# Binder mutations at the surface of a YbgC/FadM thioesterase

The target was a YbgC/FadM family acyl-CoA thioesterase.

Target sequence: MTRHSFPVRIYYEDTDFSGNVYHAAYLKFFERGRTEFLRDEGIHHSELAAEGIAFAVRSMEIAFDGAAHIDDLLDVTTEIAAVSGARLTLAQTILRDGVVLTRASVIVVAIRTSGGAARMPAAIRALADKKGTD

Starting minibinder sequence: GPLTREERLEKIGYEAFAAAFGVDLADVEREAEVKMLSEETVRLRYINDAGELVTLIFRPKNLENQ

Predicted complex (target, then binder):
């Protein structure tokens, strides 16, 4: 499975008065990375929503090792770590110039927009099969 | 006085949790279960409006100005 990469530039809106990036902003960067990973695989949230399906994050483990600052160009990476039943586990990293700043492990589930669990879409399960060929 | 390290971790954790799971910060602060797993790791758990348990394990390093 190929590691997906998505660039993010830090703007003042992402930082507090001291110039440090808000911790919550990193979570937004991770979310954009997941969205673009799926988009590059042909999976669009808007199309799933039209079919009554959305993804929800159920669990996230985040470790911050370093800080980002204004004008930094970050690389948000995303890989499938596991697909099991209705769950998709993603390993995500944020780097600056190849140096890891933040790591996350994210558990995502498919849900019906009307409520309740949904089966993980076949396109997502197929991505896990490709993980085995890399 | 200034916040302790644990109080800072909890505050950052609440804010990150609210952002990550799209829940109101005031509700998270009032209702989330918070457990310090170590001096540097906090776990937050919250039962959302759908009755589902949502978990954040937050391990900040170098939080000096947060």
């Amino acid at each position: 499975m190929t590691r997906h990469s998505f660039p993010v530039r830090i703007y003042y809106e992402d930082t507090d008065f001291s110039g440090n990036v808000y911790h919550a902003a990193y979570l937004k960067f991770f979310e954009r990375g997941r969205t673009e990973f799926l988009r590059d695989e042909g999976i669009h949230h808007s199309e799933l929503a039209a079919e009554g399906i959305a993804f929800a994050v159920r669990s996230m483990e985040i470790a911050f090792d370093g800080a980002a600052h204004i004008d930094d160009l970050l690389d948000v990476t995303t890989e499938i770590a596991a697909v099991s039943g209705a769950r998709l586990t993603l390993a995500q990293t944020i780097l600056r110039d190849g140096v890891v700043l933040t790591r996350a492990s994210v558990i995502v589930v498919a849900i019906r927009t009307s409520g309740g669990a949904a089966r993980m879409p076949a396109a997502i399960r197929a991505l896990a099969d490709k993980k085995g060929t890399d | 006085g200034p916040l302790t390290r644990e109080e800072r971790l909890e505050k950052i954790g609440y804010e990150a949790f609210a952002a990550a799971f799209g829940v109101d910060l005031a509700d998270v602060e009032r209702e989330a279960e918070v457990k310090m797993l170590s001096e540097e790791t906090v776990r937050l758990r919250y039962i959302n409006d759908a009755g589902e348990l949502v978990t954040l394990i937050f391990r900040p390093k170098n939080l000096e100005n947060q």

The structures and binding effects described here, however plausible, were computed rather than measured.

## 1. R59A

The first mutation shortened R59, on the binder's third strand, to alanine. In the starting design, which served as the reference, this arginine formed backbone hydrogen bonds with target I62 and F64 and lay against target A63.

The predicted change in binding was a decrease, and arginine stayed. The variant could not be placed reliably on the target. Alanine can make the same backbone bonds, so the loss probably reflected side-chain contact or alanine's weaker preference for strands.

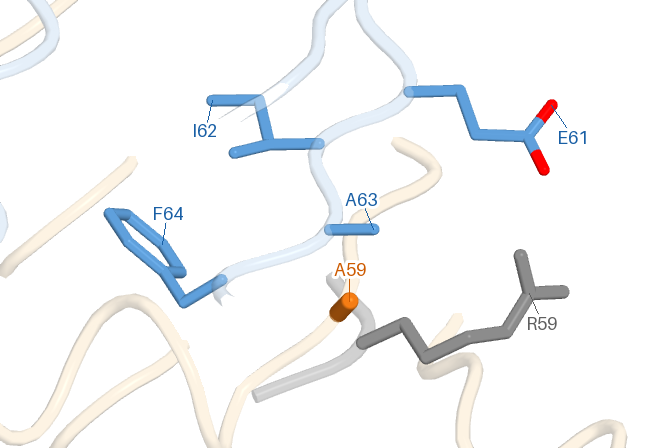
R59A overlaid on the reference pose, with the old side chain in gray, the new one in orange and target E61, I62, A63 and F64 in blue. The close-ups each come from a single predicted structure, whose polar contacts are dashed; the description keeps to bonds found in a majority of the models.

## 2. I57A

Binder I57, on the same strand, was changed to alanine. Its backbone had paired with target M60 and I62, while its side chain rested on target E61.

Predicted binding deteriorated against the reference, which was retained. No dependable binding geometry emerged. Side chains branched at the β-carbon favor an extended backbone, so alanine may have loosened the strand pairing as well as uncovering target E61.

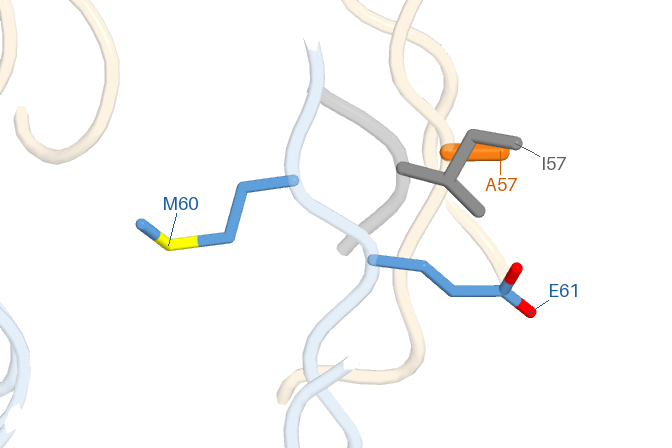
I57A overlaid on the reference pose, beside target M60 and E61.

## 3. F21D

This step put aspartate in place of F21, a residue of the binder's first helix that touched target V57 and R58.

The mutation appeared to hurt modelled binding and was dropped. The variant's position on the target was uncertain. A carboxylate might in principle pair with target R58, but it probably could not replace the broad nonpolar surface of the ring.

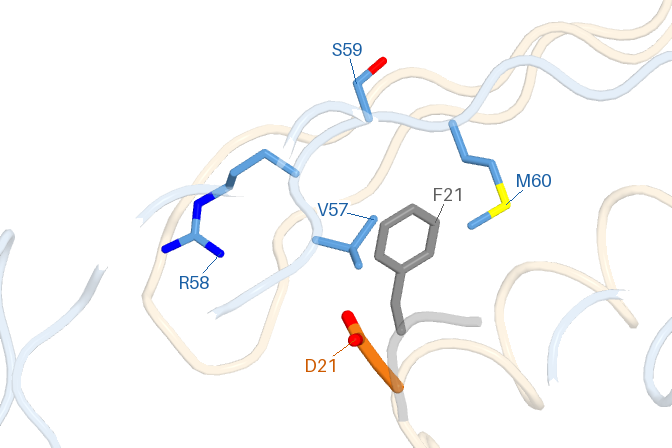
F21D superimposed on the reference pose, with target V57, R58, S59 and M60.

## 4. I57V

Valine replaced binder I57, the strand residue that hydrogen-bonded to target M60 and I62 and leaned on E61.

Predicted affinity was essentially flat, and the reference stood. Valine kept all these interactions, although binder L63 lost its contact with target H23. Set beside the alanine result, this suggested that a β-branched side chain sufficed and that isoleucine's extra carbon added little.

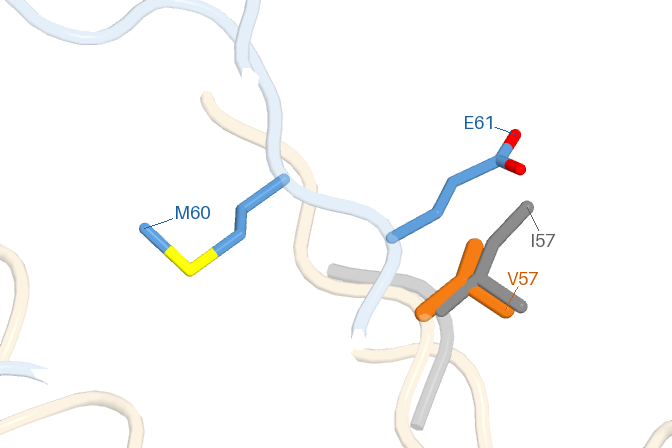
I57V next to target M60 and E61.

## 5. F21S

Binder F21, whose ring lay over target V57 and R58, was changed to serine.

The computed effect on binding was a decrease, so phenylalanine remained. The model did not settle on a trustworthy complex. Because neutral serine also fared poorly, the earlier aspartate result was more likely due to the missing ring than to charge alone.

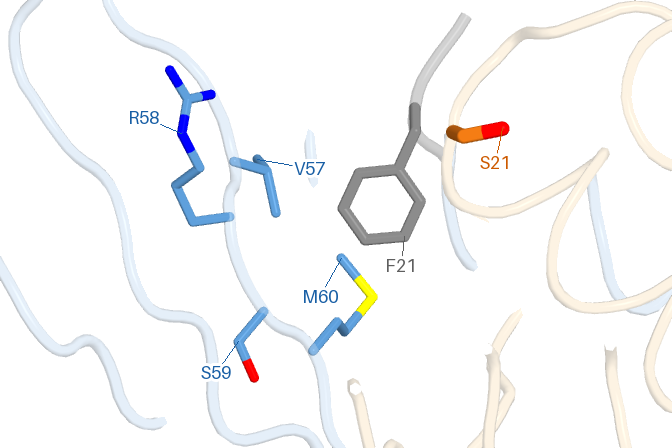
F21S laid onto the reference pose, near target V57, R58, S59 and M60.

## 6. V54E

Glutamate was substituted for V54, which sat on the binder's third strand against target R58.

Modelled binding fell below that of the reference, and the mutation was set aside. With no reliable placement, there was no evidence of a new salt bridge. Binder E52 already paired with target R58 in the reference, so another acid may have offered little while sacrificing valine's nonpolar contact and strand preference.

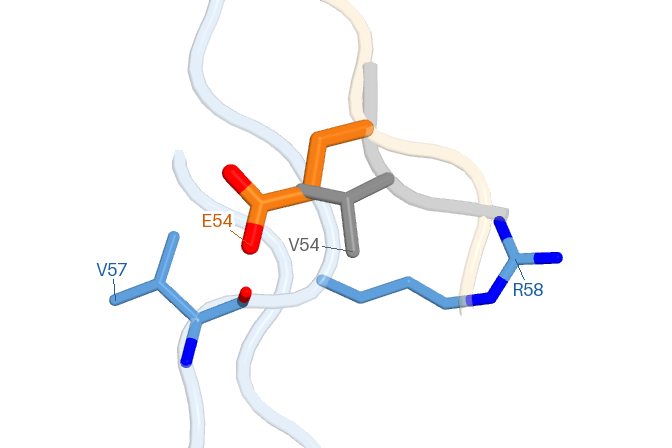
V54E with target V57 and R58.

## 7. I12V

In the binder's first helix, I12 touched target H23. This step trimmed it by one carbon to valine.

The change seemed to weaken predicted binding, and isoleucine was kept. The bound arrangement could not be defined with confidence. Isoleucine's extra reach may have been needed to meet the histidine ring, whereas the same trimming had been tolerated at binder position 57.

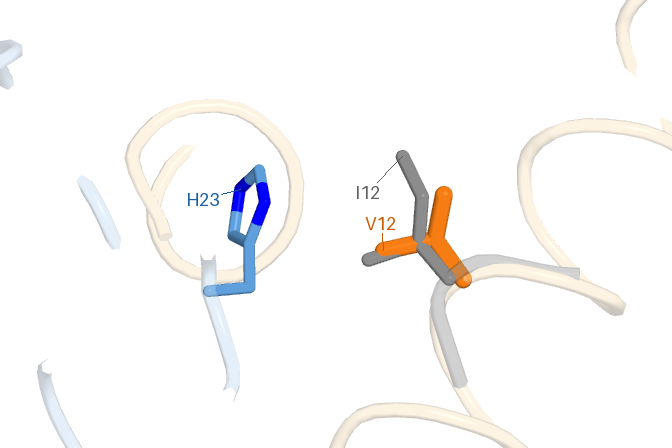
I12V overlaid on the reference pose, beside target H23.

## 8. F58D

Binder F58, a third-strand residue in contact with target F64, became aspartate.

Predicted affinity went down, leaving the reference unchanged. The new contacts were too uncertain to interpret. A likely cause was the exchange of hydrophobic packing for a charge, which is costly to strip of water beside a nonpolar ring.

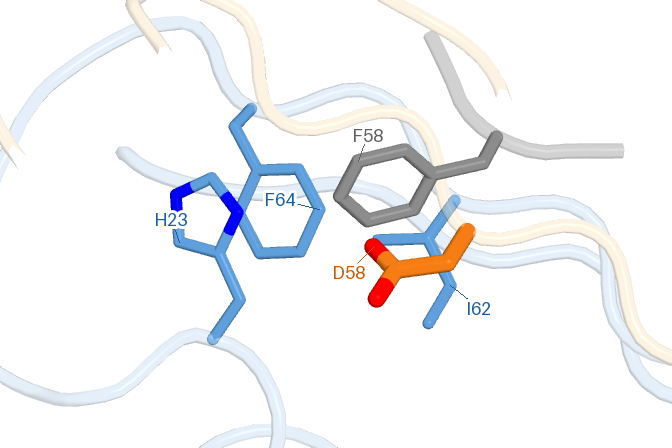
F58D among target H23, I62 and F64.

## 9. L56I

Binder L56, which rested on target M60 from the third strand, was exchanged for its isomer isoleucine.

The prediction was a decrease in binding, and leucine stayed. No convincing docked structure resulted. Since size and hydrophobicity were nearly unchanged, shape was the probable cause: moving the branch toward the backbone may have spoiled the fit against the methionine.

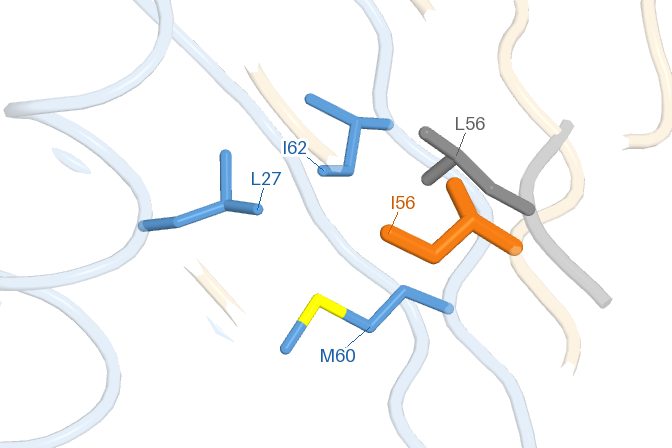
L56I with target L27, M60 and I62.

## 10. P60I

Isoleucine replaced P60, which lay at the end of the binder's third strand and only grazed target F64.

Predicted binding improved greatly, and this variant became the reference. Binder I60 packed against both H23 and F64 of the target, while binder L63 gave up its contact with H23. The larger side chain probably filled space between the two rings. Removing proline also restored a backbone NH and may have let the strand extend more regularly, although this step could not separate the two effects.

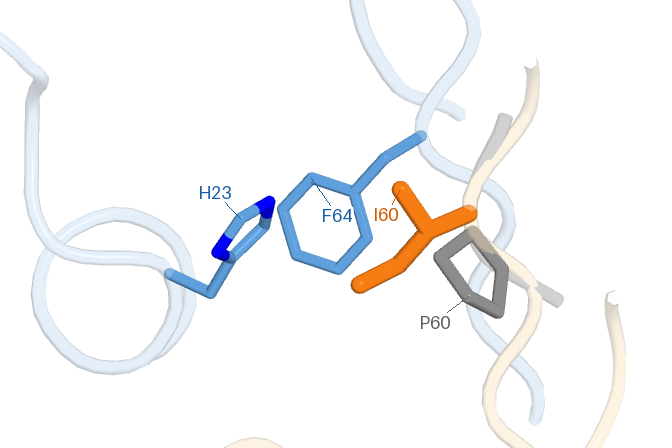
P60I beside target H23 and F64.

## 11. I57V

With P60I in place, binder I57 was again changed to valine. The isoleucine still paired with the backbone of target M60 and I62 and contacted E61.

The mutation seemed neutral for predicted binding and was not carried forward. Valine preserved the same interactions. Its tolerance in both backgrounds supported the view that this position mainly needed a good strand former.

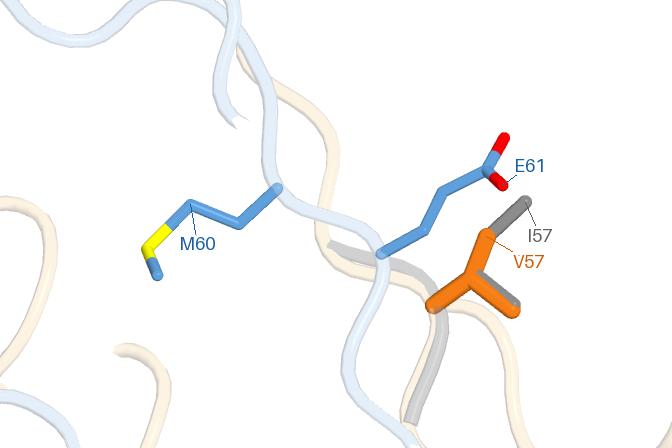
I57V in the P60I background, with target M60 and E61.

## 12. A16Y

Binder A16 faced target L27 from the first helix. This step replaced its methyl group with the side chain of tyrosine.

Computed affinity dropped sharply, and the mutation was discarded. The variant had no well-defined position on the target. The phenol ring was probably too large for the space under the helix and may have forced the surfaces apart.

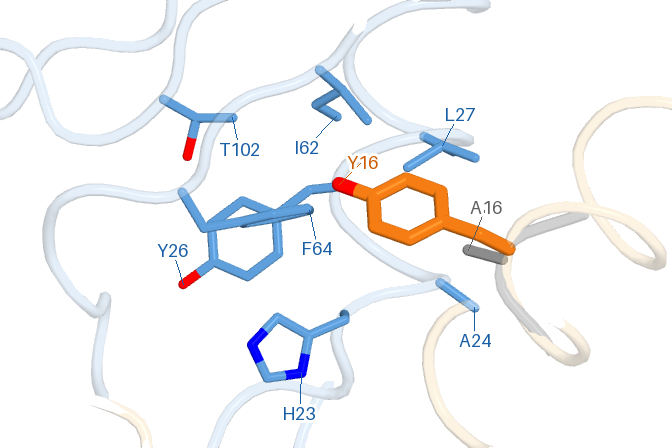
A16Y superimposed on the reference pose, among target H23, A24, Y26, L27, I62, F64 and T102.

## 13. A16V

The same binder alanine, in contact with target L27, was next changed to valine.

The predicted change in binding was an increase, and A16V joined P60I in the reference. V16 reached target H23 as well as L27. Nearby, binder A19 gained contact with target L27 and binder A20 with target M60, while binder F58 lost a contact with target H23. A modest gain in nonpolar volume apparently seated the helix better in a space too small for tyrosine.

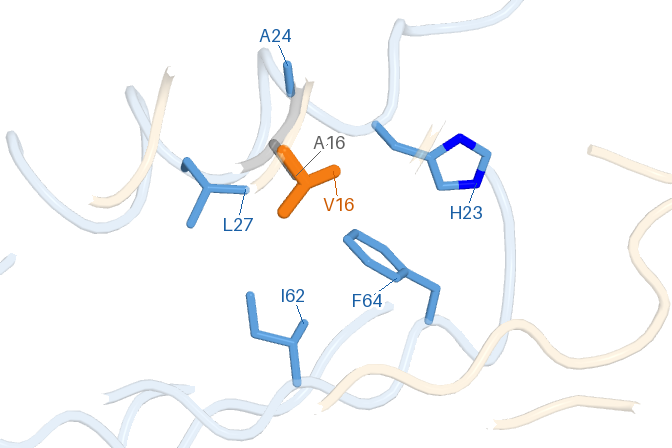
A16V with target H23, A24, L27, I62 and F64.

## 14. R59K

Lysine replaced binder R59. In the current reference, the arginine made backbone hydrogen bonds with target I62 and F64, formed a salt bridge with target D65 and lay near the like charge of target R103.

Predicted binding deteriorated severely against the reference, so arginine was retained. K59 kept the backbone bonds and touched target A63, but lacked the salt bridge. In the binder's helix, V16 gained target A24, whereas A19, A20 and F21 lost target L27, M60 and V57, respectively. Positive charge alone seemed insufficient: arginine's longer reach and forked guanidinium group may have secured target D65 and helped orient the whole binder.

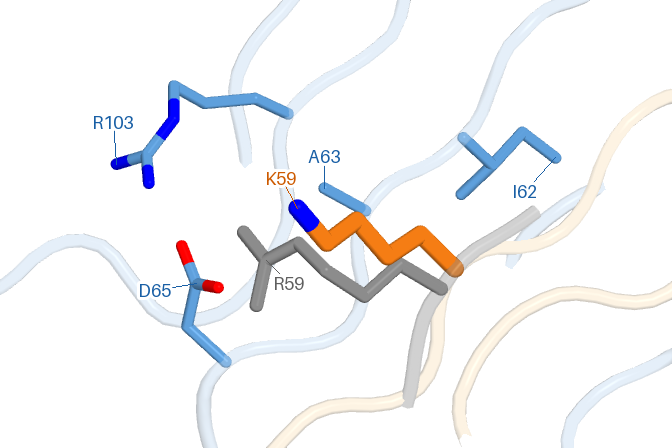
R59K near target I62, A63, D65 and R103.

## 15. F58M

Binder F58, by now packed against target I62 and F64, was mutated to methionine.

This appeared to help predicted binding, and the mutation was added to the reference. M58 kept both partners. Binder V16 gained contact with target F64, and binder L56 lost contact with target I62. Taken with the aspartate result, this suggested a need for hydrophobicity rather than aromaticity, with the flexible methionine perhaps fitting more easily between helix and target.

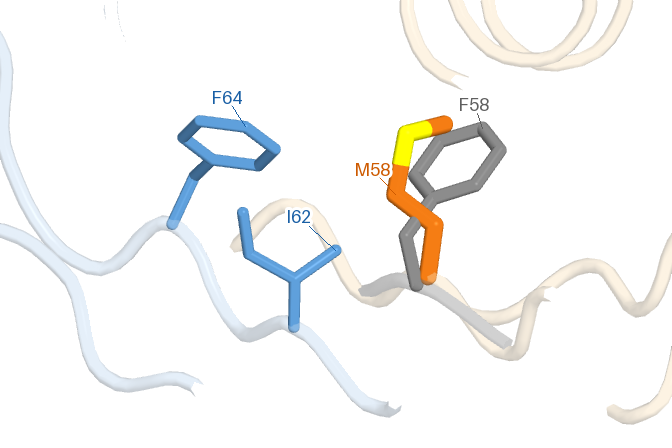
F58M against target I62 and F64.

## 16. F21E

Glutamate replaced binder F21, which in this reference covered target V57, R58 and S59.

Predicted affinity was down, and phenylalanine stayed. E21 touched only target V57 and formed no salt bridge with target R58. Binder A19 and A20 also lost their respective contacts with target L27 and M60. As with aspartate and serine, a polar side chain seemed unable to replace the ring, which probably held this end of the helix against the target.

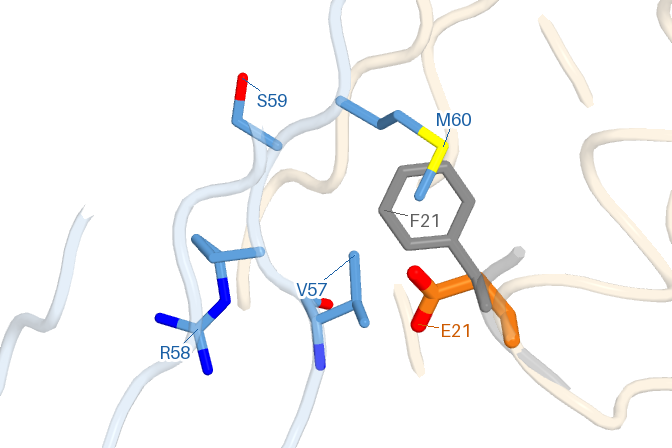
F21E with target V57, R58, S59 and M60.

## The resulting design

The best design overall carried P60I, A16V and F58M. It was predicted to bind far better than the starting design, and its interface was modelled with confidence.

Final sequence: GPLTREERLEKIGYEVFAAAFGVDLADVEREAEVKMLSEETVRLRYINDAGELVTLIMRIKNLENQ

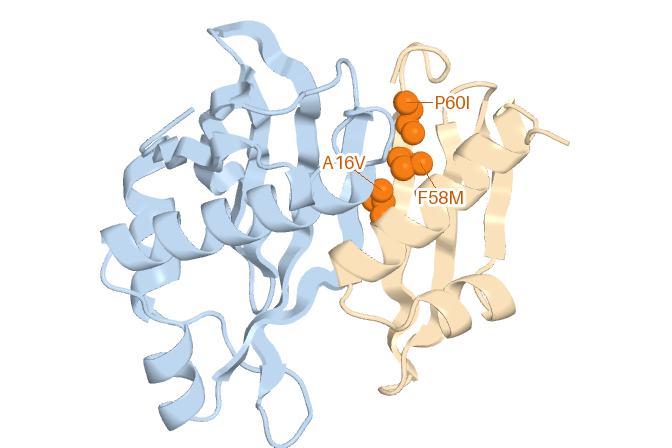
The final complex, with the target in pale blue, the binder in pale orange and the side chains changed by A16V, F58M and P60I as orange spheres.

## What the target wanted from a binder

The predictions favored a binder strand paired with the target's backbone from R58 to F64, through binder T55, I57 and R59 and the adjoining loop residue K61. Binder position 57 accepted either isoleucine or valine, both β-branched. Position 59 favored arginine, which reached target D65, over lysine or alanine. At the strand's other end, binder E52 and V54 met target R58 with a salt bridge and nonpolar contact, respectively.

The predictions also favored closely fitted hydrophobic side chains over target H23, L27, M60, I62 and F64. On the binder's strand these were leucine at 56, methionine at 58 and isoleucine at 60. Its helix supplied isoleucine at 12 and valine at 16, alongside A19 and A20, which were never varied. Binder F21 extended the packing across target V57 to S59.

The binder choices to avoid, according to the predictions, were proline at 60, a residue as bulky as tyrosine at 16, acidic or small polar residues at 21, and acids at 54 or 58. Even the conservative I12V, L56I and R59K lowered predicted binding, which suggested that reach and shape mattered as well as chemical class.